A nanobody against the ribosomal silencing factor RsfS

A surface that mixes exposed aromatic rings with acidic groups poses an awkward chemical problem. The rings reward a partner that covers them closely, while the acids give up their water only at a cost. The ribosomal silencing factor RsfS from Membranihabitans presented such a surface, built from strands, helices and the loops around them, and its partner here was a nanobody of 113 residues. All structures and changes in binding described below came from computation, and none was measured in a laboratory.

The target sequence was: MQAKLREKVEYQREELNNFIVDSLQDSKAKDIVKFDLRNLQTPPTDFFIICEADSVTHVKAIAEHVEKDLKVDFHLLPANTDGKNNATWIALDYFTTIVHVFLRETREFYNLEGLWRDAAITEYDNE

The starting nanobody was: DVQLQASGGGSVQAGGSLRLSCVASQNVSSFLAMGWYRQVPGSQRERVALIIRRVKGYAGSVEGRFTISRDNAKNSIYLQMNNLKPEDSAVYYCRADSNPGYWGQGTQVTVSS

Modelled complex:
Amino acid sequence: MQAKLREKVEYQREELNNFIVDSLQDSKAKDIVKFDLRNLQTPPTDFFIICEADSVTHVKAIAEHVEKDLKVDFHLLPANTDGKNNATWIALDYFTTIVHVFLRETREFYNLEGLWRDAAITEYDNE
Amino acid sequence: DVQLQASGGGSVQAGGSLRLSCVASQNVSSFLAMGWYRQVPGSQRERVALIIRRVKGYAGSVEGRFTISRDNAKNSIYLQMNNLKPEDSAVYYCRADSNPGYWGQGTQVTVSS
């Protein structure tokens, strides 16, 4: 019985994450990477999805596009959003997944890949 | 401009514990991320811990021994450091990780064998 619930939950997370990646690709986000955090010792969130853009205007546009797509097609609103004022780093919190949209220079500075080295990583093609 | 005040450093024998505190002059919930860094003279600052919303990350050398936490009501972040080792001796800095970032003044931690 627990195995059937876990399989359903994993399918729903995968479907959500795939939809987010498609939305990011449609909005021309670059260098999209998914971090699987489920094997780490203290994960309140299962995934990070990280991408970048070369201007703050584009960063903001990507975040707005993802929010719209998830609201319209997935009926999902973020629990929280951060960083929209400066738009050098915007985070969209969808509970099991946090989407990070970075200005390229800001992504390079924070280097989240270096901090969560043990996360399983999936890289996606740019469109 | 944001000011960060770090405190709680001191001298302790190996195996001991210390708790560092960092108080911000503005609401800490307004920062996307906050973290702790440390520096030994002659070296660059290294990231020790980062908290992004509710997700915590640690340098491998401190994982399992150190815990970062945020208290929005007190405008503070903390670093609980357990089972301290001589190699943990450094000046510890807190940072509000937004662009631009804001650094606190350092607090010295000295661990003797």
């Amino acid at each position: 019985m627990q195995a059937k619930l876990r399989e359903k939950v994993e399918y729903q997370r995968e479907e959500l994450n795939n939809f987010i990646v498609d939305s990011l690709q449609d909005s021309k986000a670059k260098d999209i990477v998914k971090f699987d955090l489920r094997n780490l010792q203290t994960p309140p969130t299962d995934f990070f999805i990280i991408c970048e853009a070369d201007s703050v205007t584009h960063v903001k546009a990507i975040a707005e596009h993802v929010e719209k797509d998830l609201k319209v097609d997935f009926h999902l609103l973020p629990a929280n959003t951060d960083g929209k004022n400066n738009a050098t780093w915007i985070a969209l919190d969808y509970f099991t997944t946090i989407v990070h949209v970075f200005l390229r220079e800001t992504r390079e500075f924070y280097n989240l890949e270096g901090l969560w080295r043990d996360a399983a990583i999936t890289e996606y093609d740019n469109e | 401009d944001v000011q960060l005040q770090a405190s709680g450093g001191g001298s302790v024998q190996a195996g001991g514990s210390l708790r560092l505190s960092c108080v911000a002059s503005q609401n800490v919930s307004s920062f996307l991320a906050m973290g702790w860094y440390r520096q030994v003279p002659g070296s660059q600052r290294e990231r020790v811990a980062l908290i992004i919303r509710r997700v915590k990350g640690y340098a491998g050398s401190v994982e399992g021994r150190f815990t970062i936490s945020r208290d929005n009501a007190k405008n503070s972040i903390y670093l609980q450091m357990n089972n301290l080792k001589p190699e943990d001796s450094a000046v510890y800095y807190c940072r509000a990780d937004s662009n631009p970032g804001y650094w606190g003044q350092g607090t010295q931690v000295t661990v003797s064998s």

Residues are numbered consecutively along each chain, without an antibody numbering scheme. In the starting model, the nanobody's first binding loop, CDR1, lay over the target's Trp89. CDR2 reached the target's Phe48, Leu112 and Trp116 and paired with its Asp82 and Asp93, while CDR3 met its helical Phe109 and Tyr110. A script chose each edit and applied it to the best design so far, called the template. Every edit was to the nanobody.

The first candidate changed tyrosine 58 to aspartate in CDR2, where the ring had only grazed the target's Leu115. With aspartate in place, binding was predicted to be much weaker than for the template. No reliable arrangement of the complex emerged. So light a contact hardly explained the loss, although the ring may have supported the nanobody's own structure, or a charge may have been unwelcome here.

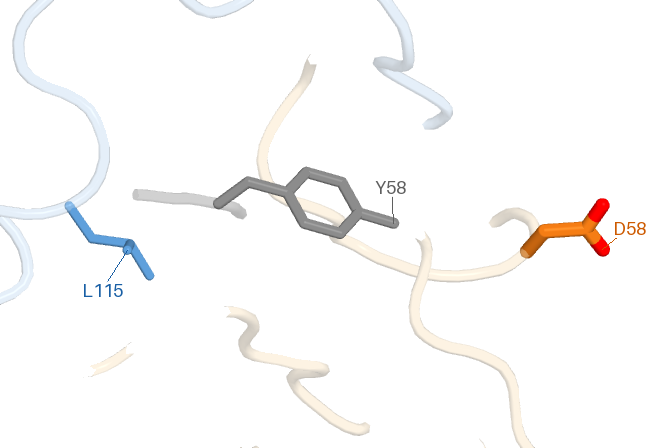
Tyrosine 58 to aspartate, overlaid on the template's pose near Leu115, with the old side chain gray, the new one orange and target residues blue. These views use one predicted model apiece and draw its polar contacts as dashes; a bond that most other predictions lack is treated as absent in the text.

Another CDR2 edit took arginine 54 to valine. The arginine had rested on the target's Pro44, hydrogen-bonded to Thr45 and the backbone of Phe95, and formed a salt bridge with Asp93. Carrying valine, the binder formed a weaker predicted interaction than the template did. Its position on the target became uncertain, probably because a short hydrocarbon could replace neither the reach nor the charge and hydrogen bonds of arginine.

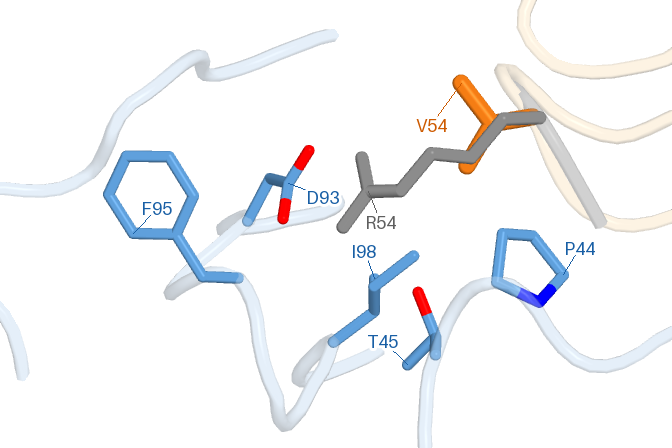
Arginine 54 to valine, overlaid on the template's pose beside the target's Pro44, Thr45, Asp93 and Phe95.

In CDR1, a candidate changed leucine 32 to phenylalanine. The leucine had lain against the target's Asp82, Trp89 and Ala91. Carrying phenylalanine, the binder was impaired in predicted binding relative to the template. It could not be placed with confidence. Both side chains are hydrophobic, so the likely difference was shape, a broad ring fitting this patch of strands less well than a branched chain.

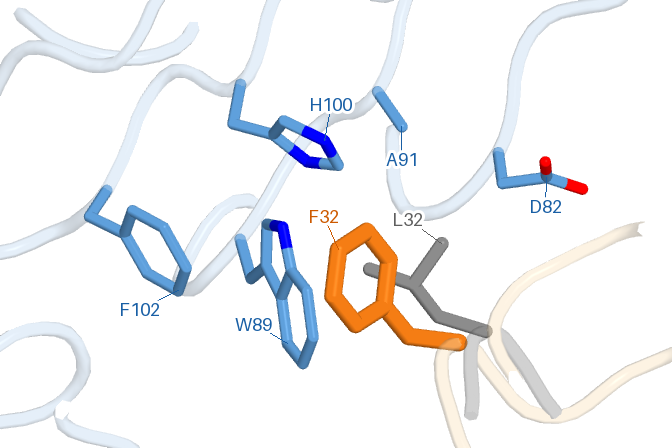
Leucine 32 to phenylalanine, overlaid on the template's pose near the target's Asp82, Trp89 and Ala91.

The next edit was lysine 56 to proline in CDR2. The lysine had engaged the target's Trp116 through a backbone hydrogen bond. With proline in place, computed binding was much stronger than for the template, and this candidate became the new template. The bond to Trp116 survived. Elsewhere, the binder's Arg47 and Asp97 gained contacts with the target's Tyr110, while Ser98 lost its bond to that residue and Arg47 its bond to Asn111. Proline restricts backbone rotation, and may have held the loop in a shape suited to the site.

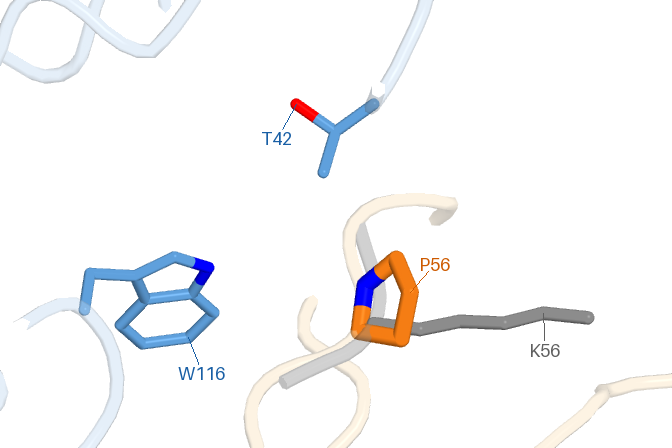
Lysine 56 to proline, with the target's Thr42 and Trp116.

A further candidate changed leucine 32 to proline, at the CDR1 position that still covered the target's Asp82, Trp89 and Ala91. Carrying this proline, the binder was expected to interact far more weakly than the template. No dependable pose was found. Proline lacks leucine's reach and may also have bent the loop. Taken with phenylalanine, it suggested a position particular about shape.

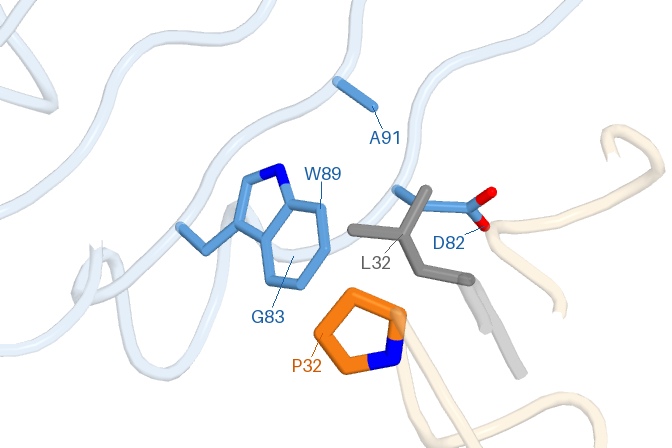
Leucine 32 to proline, with the target's Asp82, Gly83, Trp89 and Ala91.

In CDR2, an edit took isoleucine 52 to alanine. The isoleucine had nestled among the target's Phe48, Trp89, His100, Leu112 and Trp116. Carrying alanine, the binder was severely impaired in predicted binding compared with the template. The complex had no well-defined geometry. A lone methyl group presumably left this largely aromatic hollow unfilled.

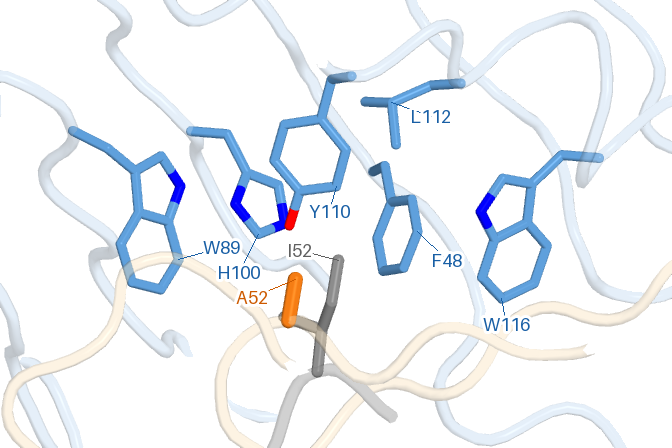
Isoleucine 52 to alanine, among the target's Phe48, Trp89, His100, Leu112 and Trp116.

Arginine 95 to tyrosine followed in CDR3, where the arginine had hydrogen-bonded to the target's Tyr110. With tyrosine in place, modelled binding was about the same as for the template, which was retained. The new residue kept a hydrogen bond to Tyr110 and laid its ring against both Phe109 and Tyr110. Among other shifts, the binder's Leu32 lost touch with the target's Ala91, and its Leu50 with Leu115. The larger ring may have gained locally what it cost elsewhere.

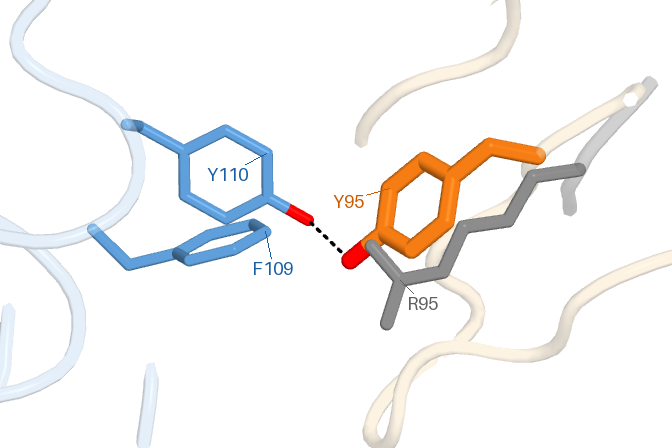
Arginine 95 to tyrosine, with the target's Phe109 and Tyr110.

Another candidate changed leucine 50 to proline at the start of CDR2. The leucine had leaned on the target's Leu115. Carrying proline, the binder formed a far weaker predicted interaction than the template did. No trustworthy pose resulted. Besides shortening a hydrophobic side chain, proline removes a backbone hydrogen-bond donor, and it may have disturbed the strand leading into the loop.

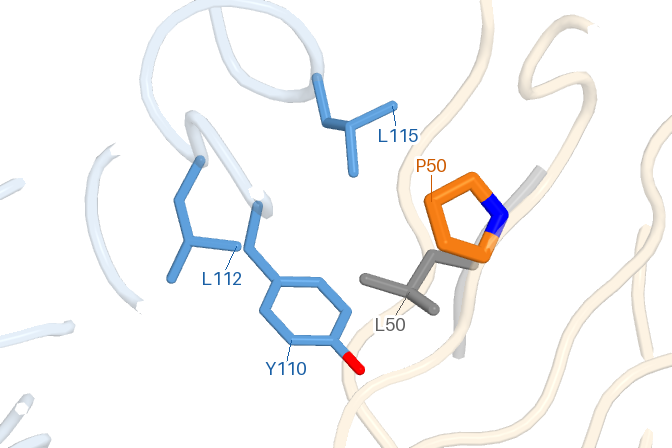
Leucine 50 to proline, overlaid on the template's pose near the target's Tyr110, Leu112 and Leu115.

The next edit was isoleucine 52 to asparagine, again in the hollow lined by the target's Phe48, Trp89, His100, Leu112 and Trp116. Carrying asparagine, the binder was greatly impaired in computed binding relative to the template. Its placement was again unresolved. Asparagine restored much of the bulk that alanine lacked, but as a polar amide, so the hollow appeared to need both volume and hydrocarbon character.

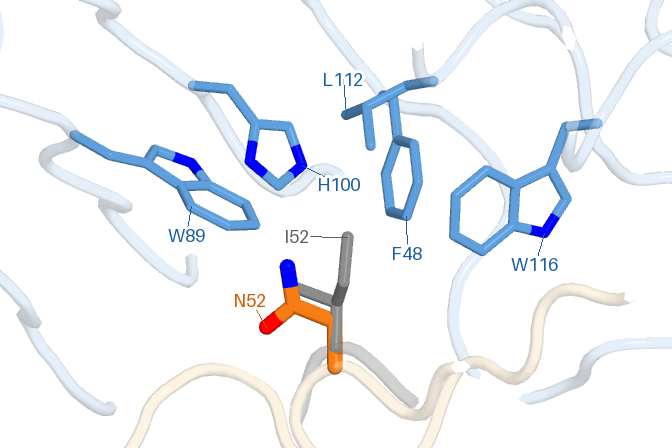
Isoleucine 52 to asparagine, overlaid on the template's pose among the target's Phe48, Trp89, Leu112 and Trp116.

Back in CDR3, a candidate changed arginine 95 to histidine, replacing the side chain that hydrogen-bonded to the target's Tyr110. With histidine in place, binding was predicted to be stronger than for the template, and the edit was carried forward alongside Pro56. Histidine both hydrogen-bonded to Tyr110 and rested against it, and the binder's Tyr37 and Trp103 now reached the target's Phe109. Its compact ring may have let these neighbors approach in a way that arginine and tyrosine had not.

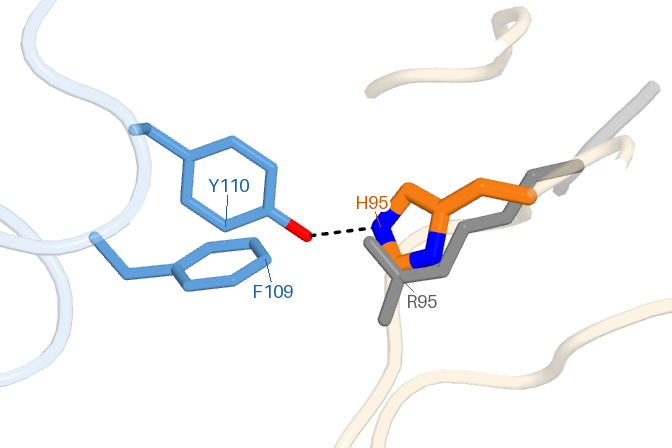
Arginine 95 to histidine, with the target's Phe109 and Tyr110.

In CDR1, an edit took alanine 33 to tryptophan. The alanine's methyl group had touched the target's Trp89. Carrying tryptophan, the binder was predicted to interact much more weakly than the template. No convincing complex formed in the model. The surfaces probably met too closely here to admit an indole ring.

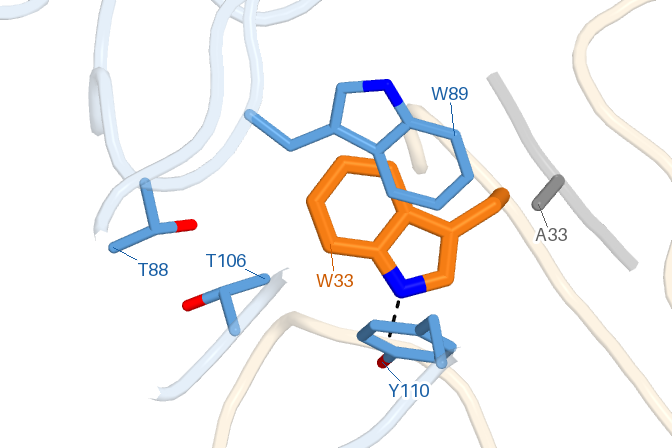
Alanine 33 to tryptophan, with the target's Thr88, Trp89, Thr106 and Tyr110.

Serine 98 to arginine altered a CDR3 residue that had no persistent contact with the target in this template. Carrying arginine, the binder was impaired in expected binding relative to the template. The arginine found no lasting partner either, so the contacts left the decline unexplained.

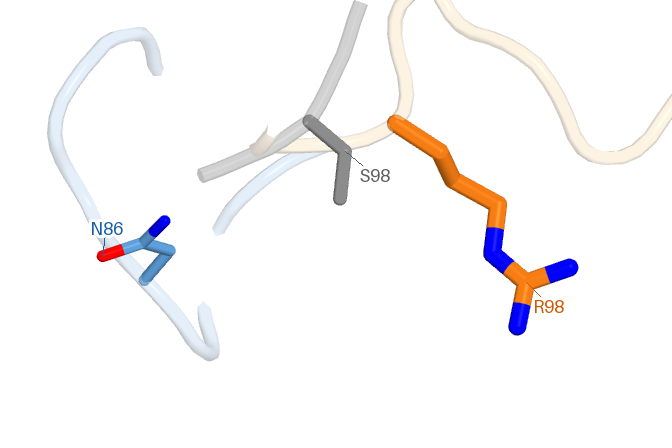
Serine 98 to arginine, near the target's Asn86.

A further candidate changed arginine 53 to glycine in CDR2. The arginine had lain along the target's Asn80 and Asp82 and formed salt bridges with Asp82 and Asp93. With glycine in place, computed binding was stronger than for the template, and this candidate took its place, retaining Pro56 and His95. Glycine made no regular contact, and the binder's Pro56 exchanged its bond to the target's Trp116 for contact with Pro44. Exposed salt bridges often contribute little, and removing a long, charged side chain next to the binder's Arg54 may have eased crowding or repulsion.

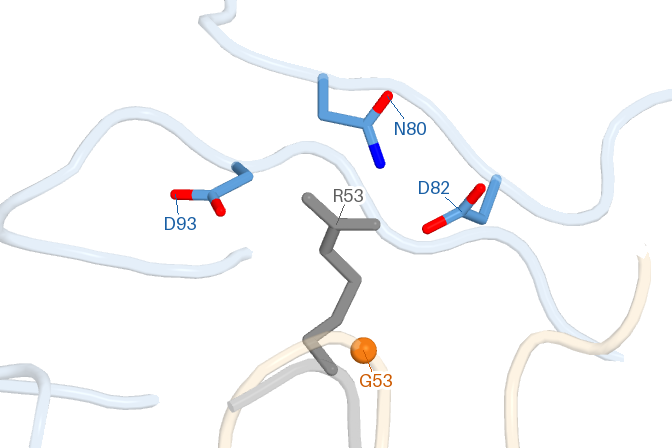
Arginine 53 to glycine, with the target's Asn80, Asp82 and Asp93.

In CDR3, the next edit was aspartate 97 to tryptophan. The aspartate had sat against the target's Tyr110. Carrying tryptophan, the binder formed a much weaker predicted interaction than the template did. Yet the indole touched the target's Thr88, Trp89, Thr106 and Tyr110. Across the interface, the binder's Arg54 and Pro56 both lost hold of the target's Pro44, and its Glu63 came near the like-charged Asp118. The bulky ring may have won its contacts by shifting the whole nanobody.

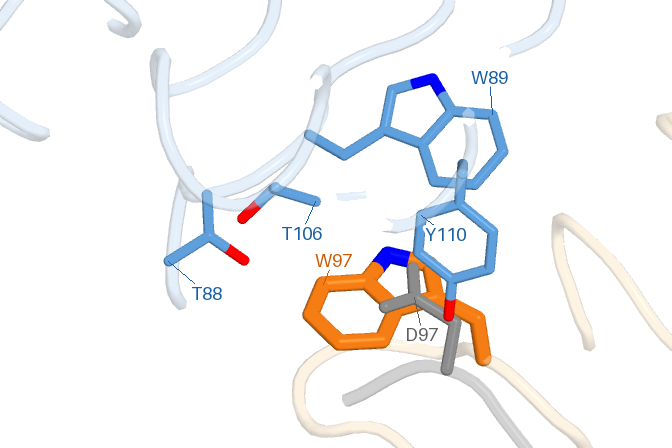
Aspartate 97 to tryptophan, with the target's Thr88, Trp89, Thr106 and Tyr110.

Glycine 53 to valine added a side chain where CDR2 had no steady hold on the target. Carrying valine, the binder was essentially unchanged in predicted binding, and the template kept its glycine. Valine touched the target's Ile98, and the binder's Ile52 gained contact with Phe48 and Leu115, to no net benefit. Being small and uncharged seemed to matter more here than glycine's flexibility.

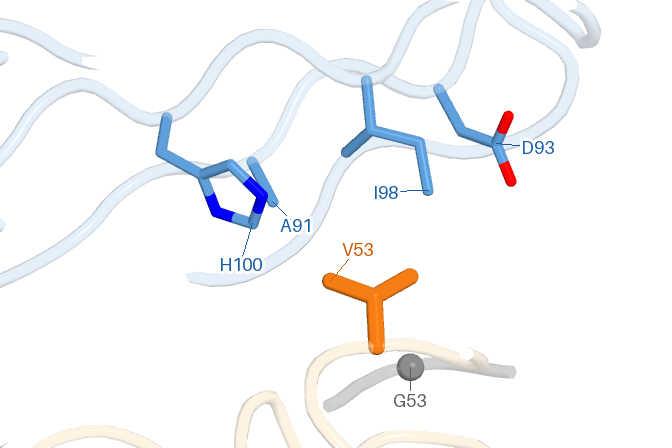
Glycine 53 to valine, with the target's Ala91, Asp93, Ile98 and His100.

Another candidate changed tyrosine 58 to arginine. In this template the tyrosine made a backbone hydrogen bond to the target's Arg117. With arginine in place, modelled binding was far weaker than for the template. The arginine lay against the target's Leu115 and Trp116, bonded to the Leu115 backbone and paired with Asp118. However, the binder's Arg54 lost its salt bridge to Asp93 and its bonds to Pro44 and Phe95. Since both charges had fared badly at position 58, the neutral ring may have helped keep CDR2 in register.

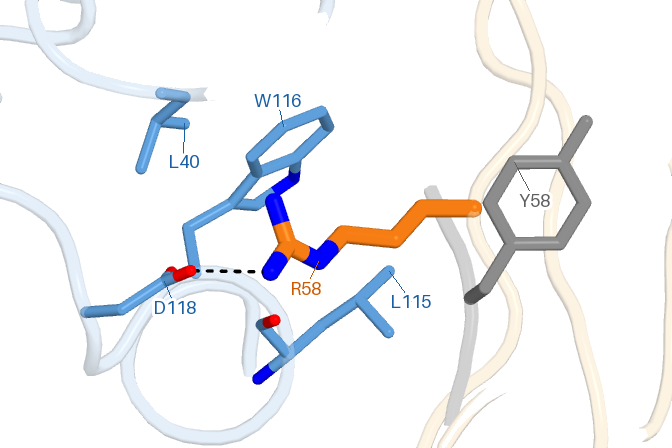
Tyrosine 58 to arginine, with the target's Leu115, Trp116 and Asp118.

Aspartate 97 to serine again replaced the CDR3 residue lying against the target's Tyr110. Carrying serine, the binder formed a predicted interaction that roughly matched the template's, and the edit was not adopted. Serine touched the target's Trp89 instead, while the binder's Pro56 left Pro44. Set beside tryptophan, this suggested that size mattered more than charge at this position.

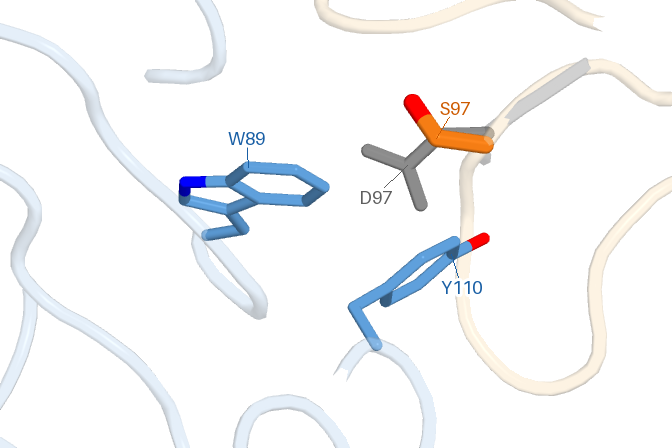
Aspartate 97 to serine, with the target's Trp89 and Tyr110.

The best design overall combined lysine 56 to proline, arginine 95 to histidine and arginine 53 to glycine. It was predicted to bind much more strongly than the starting nanobody, with a confidently modelled interface.

Its sequence was: DVQLQASGGGSVQAGGSLRLSCVASQNVSSFLAMGWYRQVPGSQRERVALIIGRVPGYAGSVEGRFTISRDNAKNSIYLQMNNLKPEDSAVYYCHADSNPGYWGQGTQVTVSS

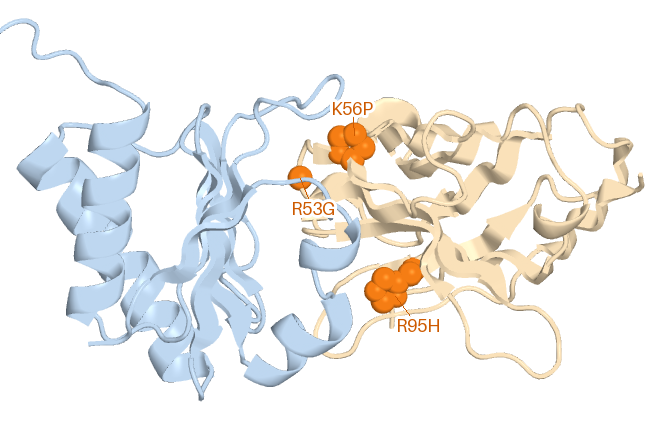
The final complex, with the target pale blue, the binder pale orange and the side chains that differ from the start as orange spheres.

The predictions favored a binder with closely fitted hydrophobic side chains at the center of the site: Ile52 among the target's Trp89, Leu112 and Trp116, Leu32 and a small Ala33 over Trp89, and Leu50 against Tyr110 and Leu115. Around these, they favored the long, positive Arg54 reaching the target's Asp93 and nearby backbone, proline at binder position 56, the neutral ring of Tyr58, and a compact hydrogen-bonding ring, His95, against the target's Tyr110. Binder position 53 did best small and uncharged, and position 97 accepted either small polar residue examined.

The predictions disfavored large rings at binder positions 32, 33 and 97, proline at 32 or 50, a tiny or polar residue at 52, valine at 54, either charge at 58, and arginine at 98. Added contacts and salt bridges were a poor guide in themselves, especially when they came at the expense of Arg54's hold on the target.